# Reshaping a nanobody against a Pseudovibrio DUF2293 protein

A phenylalanine sits on a helix of the DUF2293 domain-containing protein from Pseudovibrio, forming a hydrophobic patch with an isoleucine and a leucine. The starting nanobody covers it with CDR2.

Target: MGKTKRQQGVTQALQAQVPFVPYSDALEIRRKANQPHLRKLPGHIAVFLAVTSYVRHQYTDYDQLLDTGLDRDAARYCVAADMETVIADWGGRITAEELLATSQQSGEQDQSILSTNTNDPDKG

Starting binder: EVQLVESGGGLVQPGRSLTLSCAASGFNLGYYVKGWYRQAPGKQRELVAAIFSRITDYADSVKGRFTISRDNAKNSIYLQMNSLRPEDTALYYCAAYRPSSGEEYWGQGTQVTVSS

Predicted structure:
């Protein structure tokens, strides 16, 4: 196993935050947490940001809502309950209210400003 | 204008406590991953503690002794440093980082000296 100390920390943080995340989703989330803009952060914070971004884009209608012209804050509001459900199914404990407070205030990858290795369509 | 201003550093004896404060102006600190870094003479700058939302993370060397906290109403973060040791002697910086944009802001630093 050629994992670095960083990668081990990310894996441990992921297990602590969403212990029942499906294997294929966990692989993608670990990749996101190790992207350059998140690698400079400690593992628990990088994982929190990666989980919330991943769920928003992969398990909700967020990108479709943006494509209809809805602004970022409105789209985030519309999907927060769906995100809470997915995260709860994965054993996580992040409420829709916490997702809205976090999402509106920070943490989103801005695709137009930063290059990412995953071509993540996160617009905001 | 964007600023981070640290305060609360000083000279203290080993085993004592100190609280550092960092106030942000010109931007909402809530949008940022924020934390404390330190740099001792001749050493690389290292993370001490970071906070975003309710998620915190600490350097192994300070776990159980240091606590990071935030006060959103005052646009500020704090570092409670208990059981101080000589190896905690360093210049302590407040920093804010926004992953979505790569924006990074640093304060000027506040000196903490722990000696007999």
């Amino acid at each position: 196993m050629g994992k670095t100390k960083r990668q081990q920390g990310v894996t441990q943080a992921l297990q602590a935050q969403v212990p029942f995340v499906p294997y294929s989703d966990a692989l993608e989330i670990r990749r996101k947490a190790n992207q350059p803009h998140l690698r400079k952060l400690p593992g628990h914070i990088a994982v929190f940001l990666a989980v919330t971004s991943y769920v928003r884009h992969q398990y909700t209608d967020y990108d479709q809502l943006l494509d209809t012209g809805l602004d970022r804050d409105a789209a985030r509001y519309c999907v927060a309950a769906d995100m809470e459900t997915v995260i709860a199914d994965w054993g996580g404990r992040i409420t829709a209210e916490e997702l809205l407070a976090t999402s509106q205030q920070s943490g989103e990858q801005d695709q137009s400003i930063l290059s990412t290795n995953t071509n993540d369509p996160d617009k905001g | 204008e964007v600023q981070l201003v640290e305060s609360g550093g000083g000279l203290v004896q080993p085993g004592r406590s100190l609280t550092l404060s960092c106030a942000a102006s010109g931007f909402n600190l809530g949008y940022y991953v924020k934390g404390w870094y330190r740099q001792a003479p001749g050493k690389q700058r290292e993370l001490v503690a970071a906070i975003f939302s309710r998620i915190t993370d600490y350097a192994d060397s300070v776990k159980g002794r240091f606590t990071i906290s935030r006060d959103n109403a005052k646009n500020s973060i704090y570092l409670q440093m208990n059981s101080l040791r000589p190896e905690d002697t360093a210049l302590y910086y407040c920093a804010a980082y926004r992953p979505s944009s790569g924006e990074e802001y640093w304060g000027q630093g506040t000196q903490v000296t722990v000696s007999s």

However plausible they look, all structures and binding effects here are computed, not measured. Numbering runs sequentially along each chain. Each step makes replacements in the template, the best binder so far.

## Step 1: G30R/F52D

Problem: Is G30R/F52D a gain, a loss or a wash?

Solution: A predicted gain, and the new template. In CDR2, Phe52 lies against target Ile45, Phe48, Leu49 and Thr102. In a shifted pose, Asp52 gives up Leu49 but hydrogen-bonds to the backbone and side chain of target Ser103. Binder Ser53 gains a bond to the backbone of target Glu98, and Arg30 in CDR1 reaches target Ala101. The added polar bonds may explain the gain, but neither replacement is tested alone.

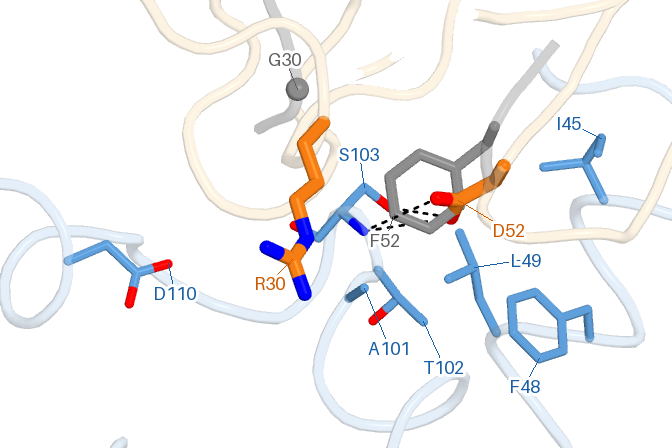
G30R/F52D near target Ile45, Phe48, Ala101 and Ser103, with old side chains gray, new ones orange and target residues blue. Only one of the repeated predictions is pictured each time, with dashes for its possible hydrogen bonds; the text counts only contacts that most of the models share.

## Step 2: D57I

Problem: Is D57I a good or bad idea for binding?

Solution: Bad; predicted binding drops sharply. Asp57 in CDR2 rests on target Pro42 and His44 and hydrogen-bonds to the backbone of Gly43 and His44. An isoleucine side chain cannot accept those bonds, which probably explains why no reliable pose emerges.

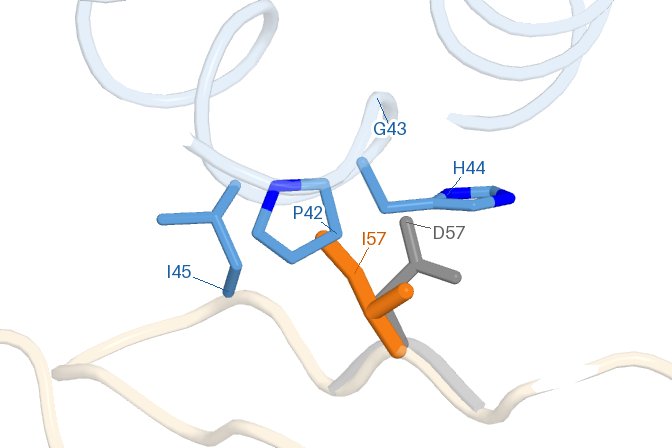
D57I laid onto the template's pose, beside target Pro42, Gly43 and His44.

## Step 3: V33I/D52S

Problem: Imagine the template with V33I/D52S. How would its affinity compare?

Solution: Predicted affinity is far lower, and the placement uncertain. Val33 in CDR1 fits against target Leu41 and Ile45, where isoleucine may be crowded. Serine may be too short to keep Asp52's bonds to target Ser103. Either could be responsible.

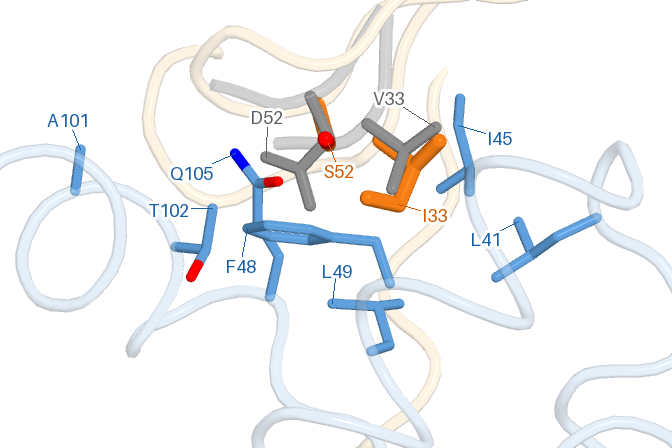
V33I/D52S near target Leu41, Ile45 and Phe48.

## Step 4: I55V/S100E

Problem: A quick check on I55V/S100E: gain, loss or wash?

Solution: A computed gain, so both carry forward. In CDR3, Ser100 has no steady partner, whereas Glu100 forms salt bridges with target Arg72 and Arg76. Val55 in CDR2 keeps isoleucine's contacts with target His44, Ile45 and Phe48. Binder Tyr31 takes over target Ala101 from Arg30. Charge pairing is the likelier cause, though it is not isolated.

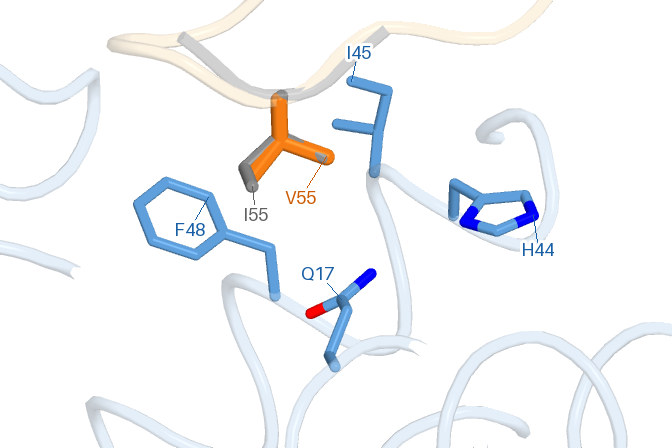
I55V beside target His44, Ile45 and Phe48.

## Step 5: Y97Q/E100K

Problem: Y97Q/E100K: good idea or bad?

Solution: Bad; modelled binding falls steeply, leaving no dependable pose. Glutamine removes the CDR3 ring lying on target Lys40 and Leu41, while lysine would bring a positive charge toward target Arg72 and Arg76. Both plausibly hurt.

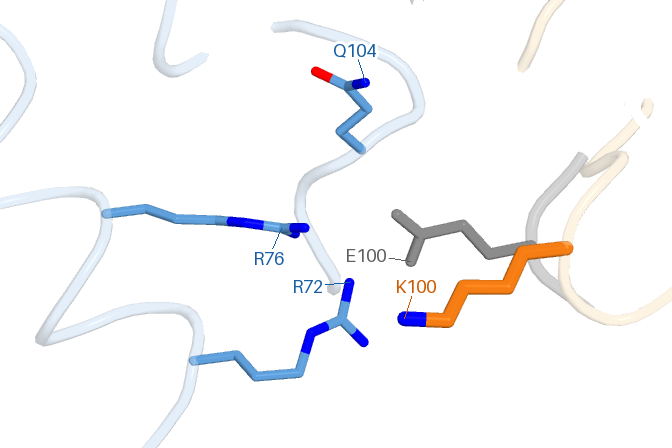
E100K laid onto the template's pose, near target Arg72 and Arg76.

## Step 6: D52Y/R98Y

Problem: Suppose only D52Y/R98Y distinguishes a variant from the template. How does its affinity compare?

Solution: It is predicted to be lower. The pose shifts, and Tyr52 covers the hydrophobic patch without bonding to target Ser103. In CDR3, Tyr98 trades arginine's bond to the backbone of target Gln105 for one to Gln104. As in step 1, polar bonding at position 52 seems preferable to a ring, though R98Y may contribute.

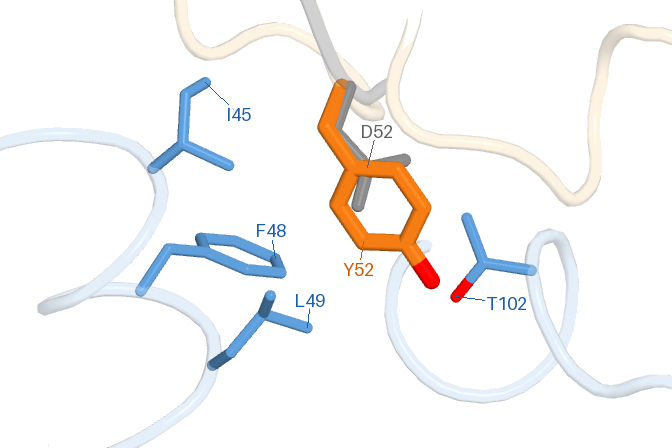
D52Y near target Ile45, Phe48 and Leu49, with the old binder laid onto the new pose.

## Step 7: R54G

Problem: Does R54G bring a gain, a loss or a wash?

Solution: A predicted loss. Arg54 in CDR2 forms a salt bridge with target Glu98 and bonds to the backbone of target Arg93, despite their like charges. Glycine only grazes Glu98, and the pose moves. Losing these links, perhaps with added loop flexibility, is the likely cost.

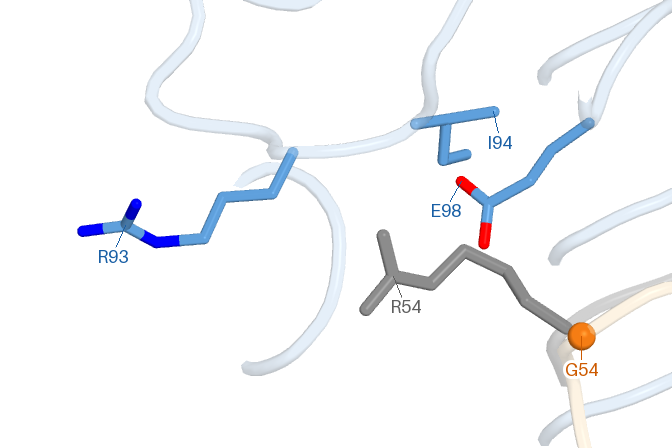
R54G beside target Arg93, Ile94 and Glu98.

## Step 8: A50D/D57F

Problem: Is A50D/D57F good or bad for binding?

Solution: Bad; expected binding drops greatly, and no trustworthy pose remains. Phenylalanine, like isoleucine earlier, cannot make Asp57's bonds to the target backbone. Binder Ala50 only brushes target Pro42 and Ile45, nonpolar neighbors that may also disfavor a charge.

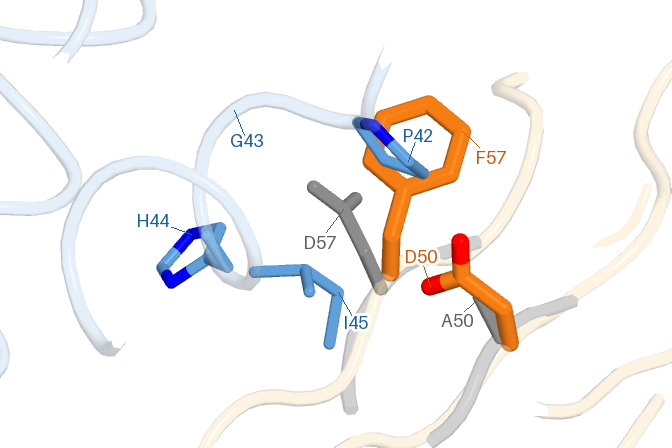
A50D/D57F laid onto the template's pose, near target Pro42, His44 and Ile45.

## Step 9: S53A

Problem: Picture the template with S53A alone. Where does its affinity stand?

Solution: Higher, by prediction, and this becomes the template. Ala53 still touches target Phe48, but serine's bond to the backbone of target Glu98 disappears. No new contact explains the gain; a methyl group may simply suit the neighboring ring better than a hydroxyl.

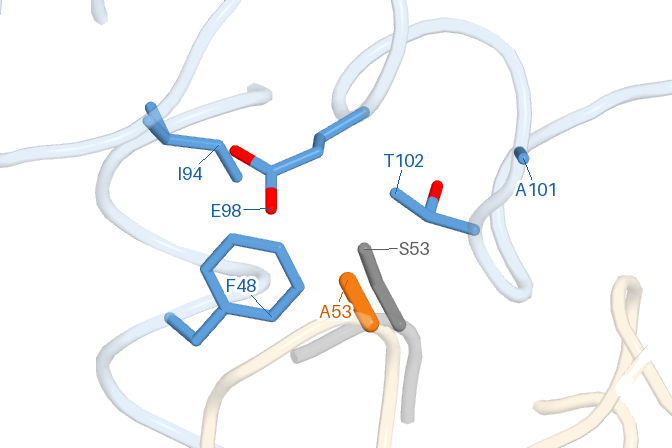
S53A near target Phe48 and Glu98.

## Step 10: L29F/Y31L

Problem: Gain, loss or wash for L29F/Y31L?

Solution: A large predicted loss. Tyr31 in CDR1 rests against target Ala101 and Gln105, whereas leucine only skims that loop. Binder Arg98 also loses its bond to Gln105. Neither residue at position 29 steadily touches the target, so any effect there is presumably on CDR1's shape.

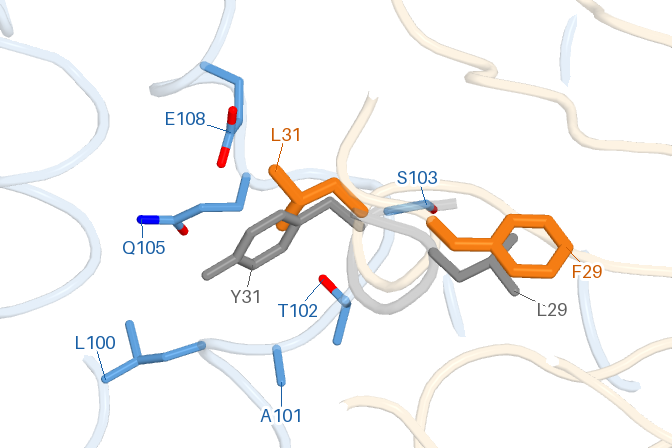
L29F/Y31L near target Ala101, Thr102, Ser103 and Gln105.

## Step 11: Y31L/D52L

Problem: Would Y31L/D52L be a good idea or a bad one?

Solution: Bad; computed binding is far weaker. Leu31 contacts target Gln104 instead of Ala101 and Gln105. Leu52 sits on the hydrophobic patch but loses target Thr102 and Ser103. Together they appear to loosen the hold on this target loop.

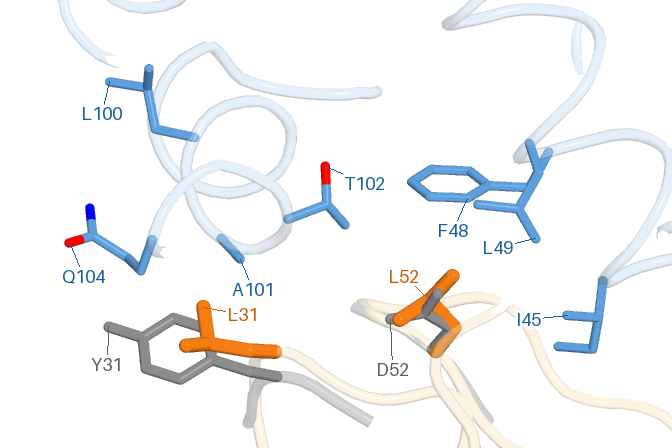
Y31L/D52L near target Ile45, Phe48, Leu49 and Gln104.

## Step 12: K34G

Problem: If K34G is the only difference from the template, how does affinity compare?

Solution: Modelled affinity is lower. Neither lysine nor glycine at this CDR1 position has a steady target partner, so direct contacts offer no explanation. Binder Asp52 loses its packing against target Ser103, hinting at an indirect structural effect.

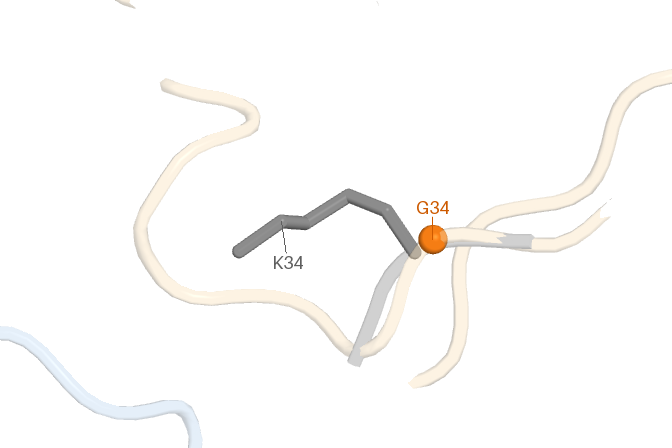
K34G, with no target residue close enough to draw.

## Step 13: D52L/R54G

Problem: Is D52L/R54G a gain, a loss or a wash?

Solution: A computed loss. Leu52 adds target Leu49 but forfeits the bonds to Ser103, while Gly54 drops the links to target Arg93 and Glu98. The pose shifts, and extra hydrophobic contact apparently fails to compensate.

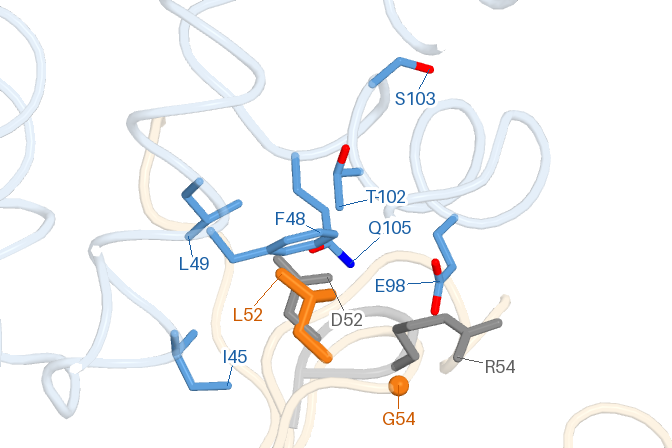
D52L/R54G near target Phe48, Leu49, Glu98 and Ser103.

## Step 14: L29F/D52L

Problem: L29F/D52L: good or bad for binding?

Solution: Bad; predicted binding falls a long way. Leu52 again lacks the bonds to target Ser103, and in the shifted pose binder Ala53 leaves target Phe48. Binder Phe29 makes no steady contact. Both variants carrying it fare very poorly, suggesting that its bulk disturbs CDR1, though it is never tested alone.

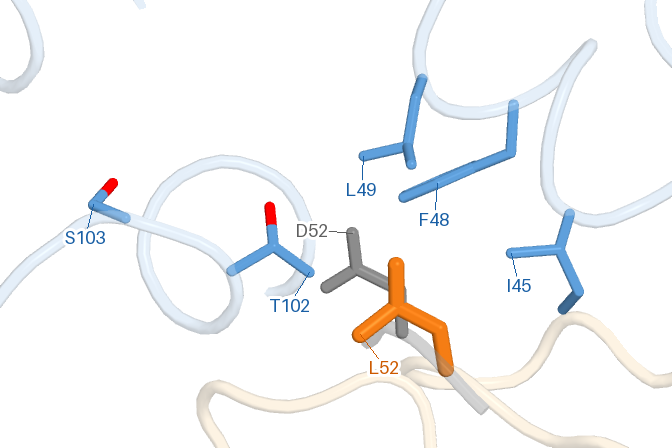
D52L beside target Ile45, Phe48, Leu49 and Ser103.

## Step 15: Y31L/R54G

Problem: Imagine adding Y31L/R54G to the template. What happens to affinity?

Solution: It is expected to fall. As the pose moves, Leu31 keeps target Gln105 and exchanges Ala101 for Gly107. Gly54 loses the salt bridge to target Glu98. R54G is already unfavorable alone, so leucine's share is unclear.

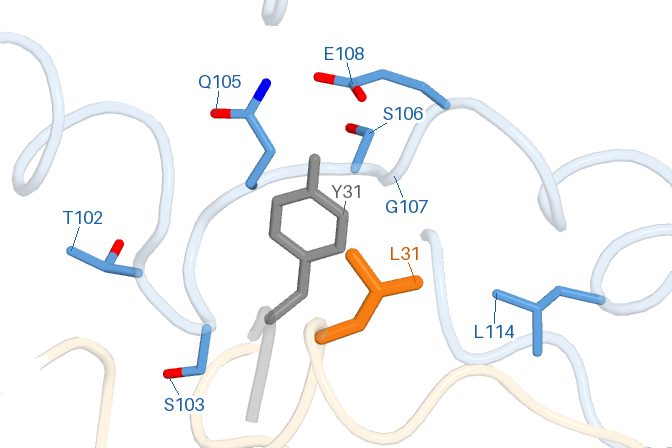
Y31L near target Gln105 and Gly107.

## Step 16: K34G/R54G

Problem: A quick check on K34G/R54G: gain, loss or wash?

Solution: A predicted loss, as with each separately. Gly54 gives up the links to target Arg93 and Glu98, and position 34 still lacks a partner. A new contact between binder Glu100 and target Gln104 apparently cannot make up the difference.

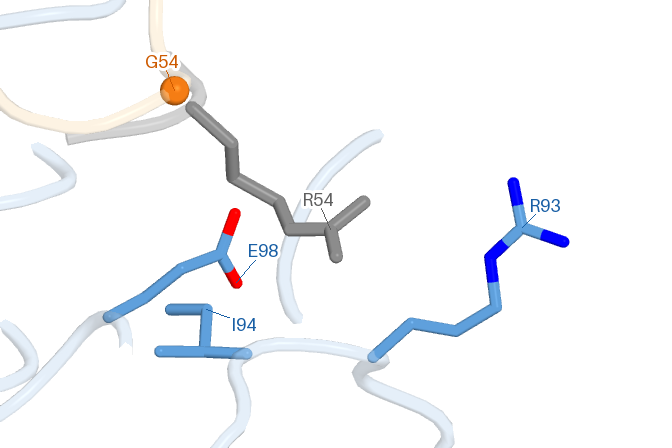
R54G near target Arg93, Ile94 and Glu98.

## What this target wants

The best design carries G30R/F52D/S53A/I55V/S100E, from steps 1, 4 and 9. It is predicted to bind far better than the start, with a confidently modelled interface.

Final binder: EVQLVESGGGLVQPGRSLTLSCAASGFNLRYYVKGWYRQAPGKQRELVAAIDARVTDYADSVKGRFTISRDNAKNSIYLQMNSLRPEDTALYYCAAYRPESGEEYWGQGTQVTVSS

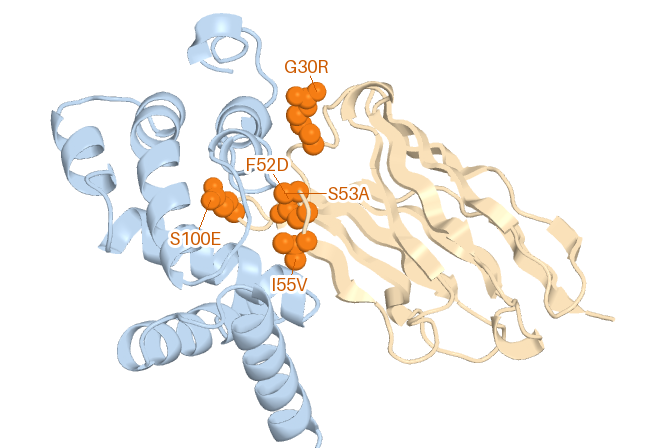
The final complex, with the target pale blue, the binder pale orange and side chains differing from the start as orange spheres.

The predictions favor compact nonpolar side chains on the target's hydrophobic surface: binder Val33, Ala53 and Val55 together cover target Leu41, Ile45 and Phe48. Nearby, they favor short hydrogen-bond acceptors, with Asp52 facing target Ser103 and Asp57 facing the backbone of target Gly43 and His44.

Complementary charges complete the modelled site. Binder Arg54 pairs with target Glu98, binder Glu100 with target Arg72 and Arg76, and the unvaried binder Glu104 with target Lys40. Binder Tyr31 and Tyr97 supply aromatic packing, though neither is tested alone.

The predictions argue against hydrophobic replacements at binder positions 52 and 57 and glycine at 34 or 54. More tentatively, they disfavor extra bulk at 29 and a positive charge at 100.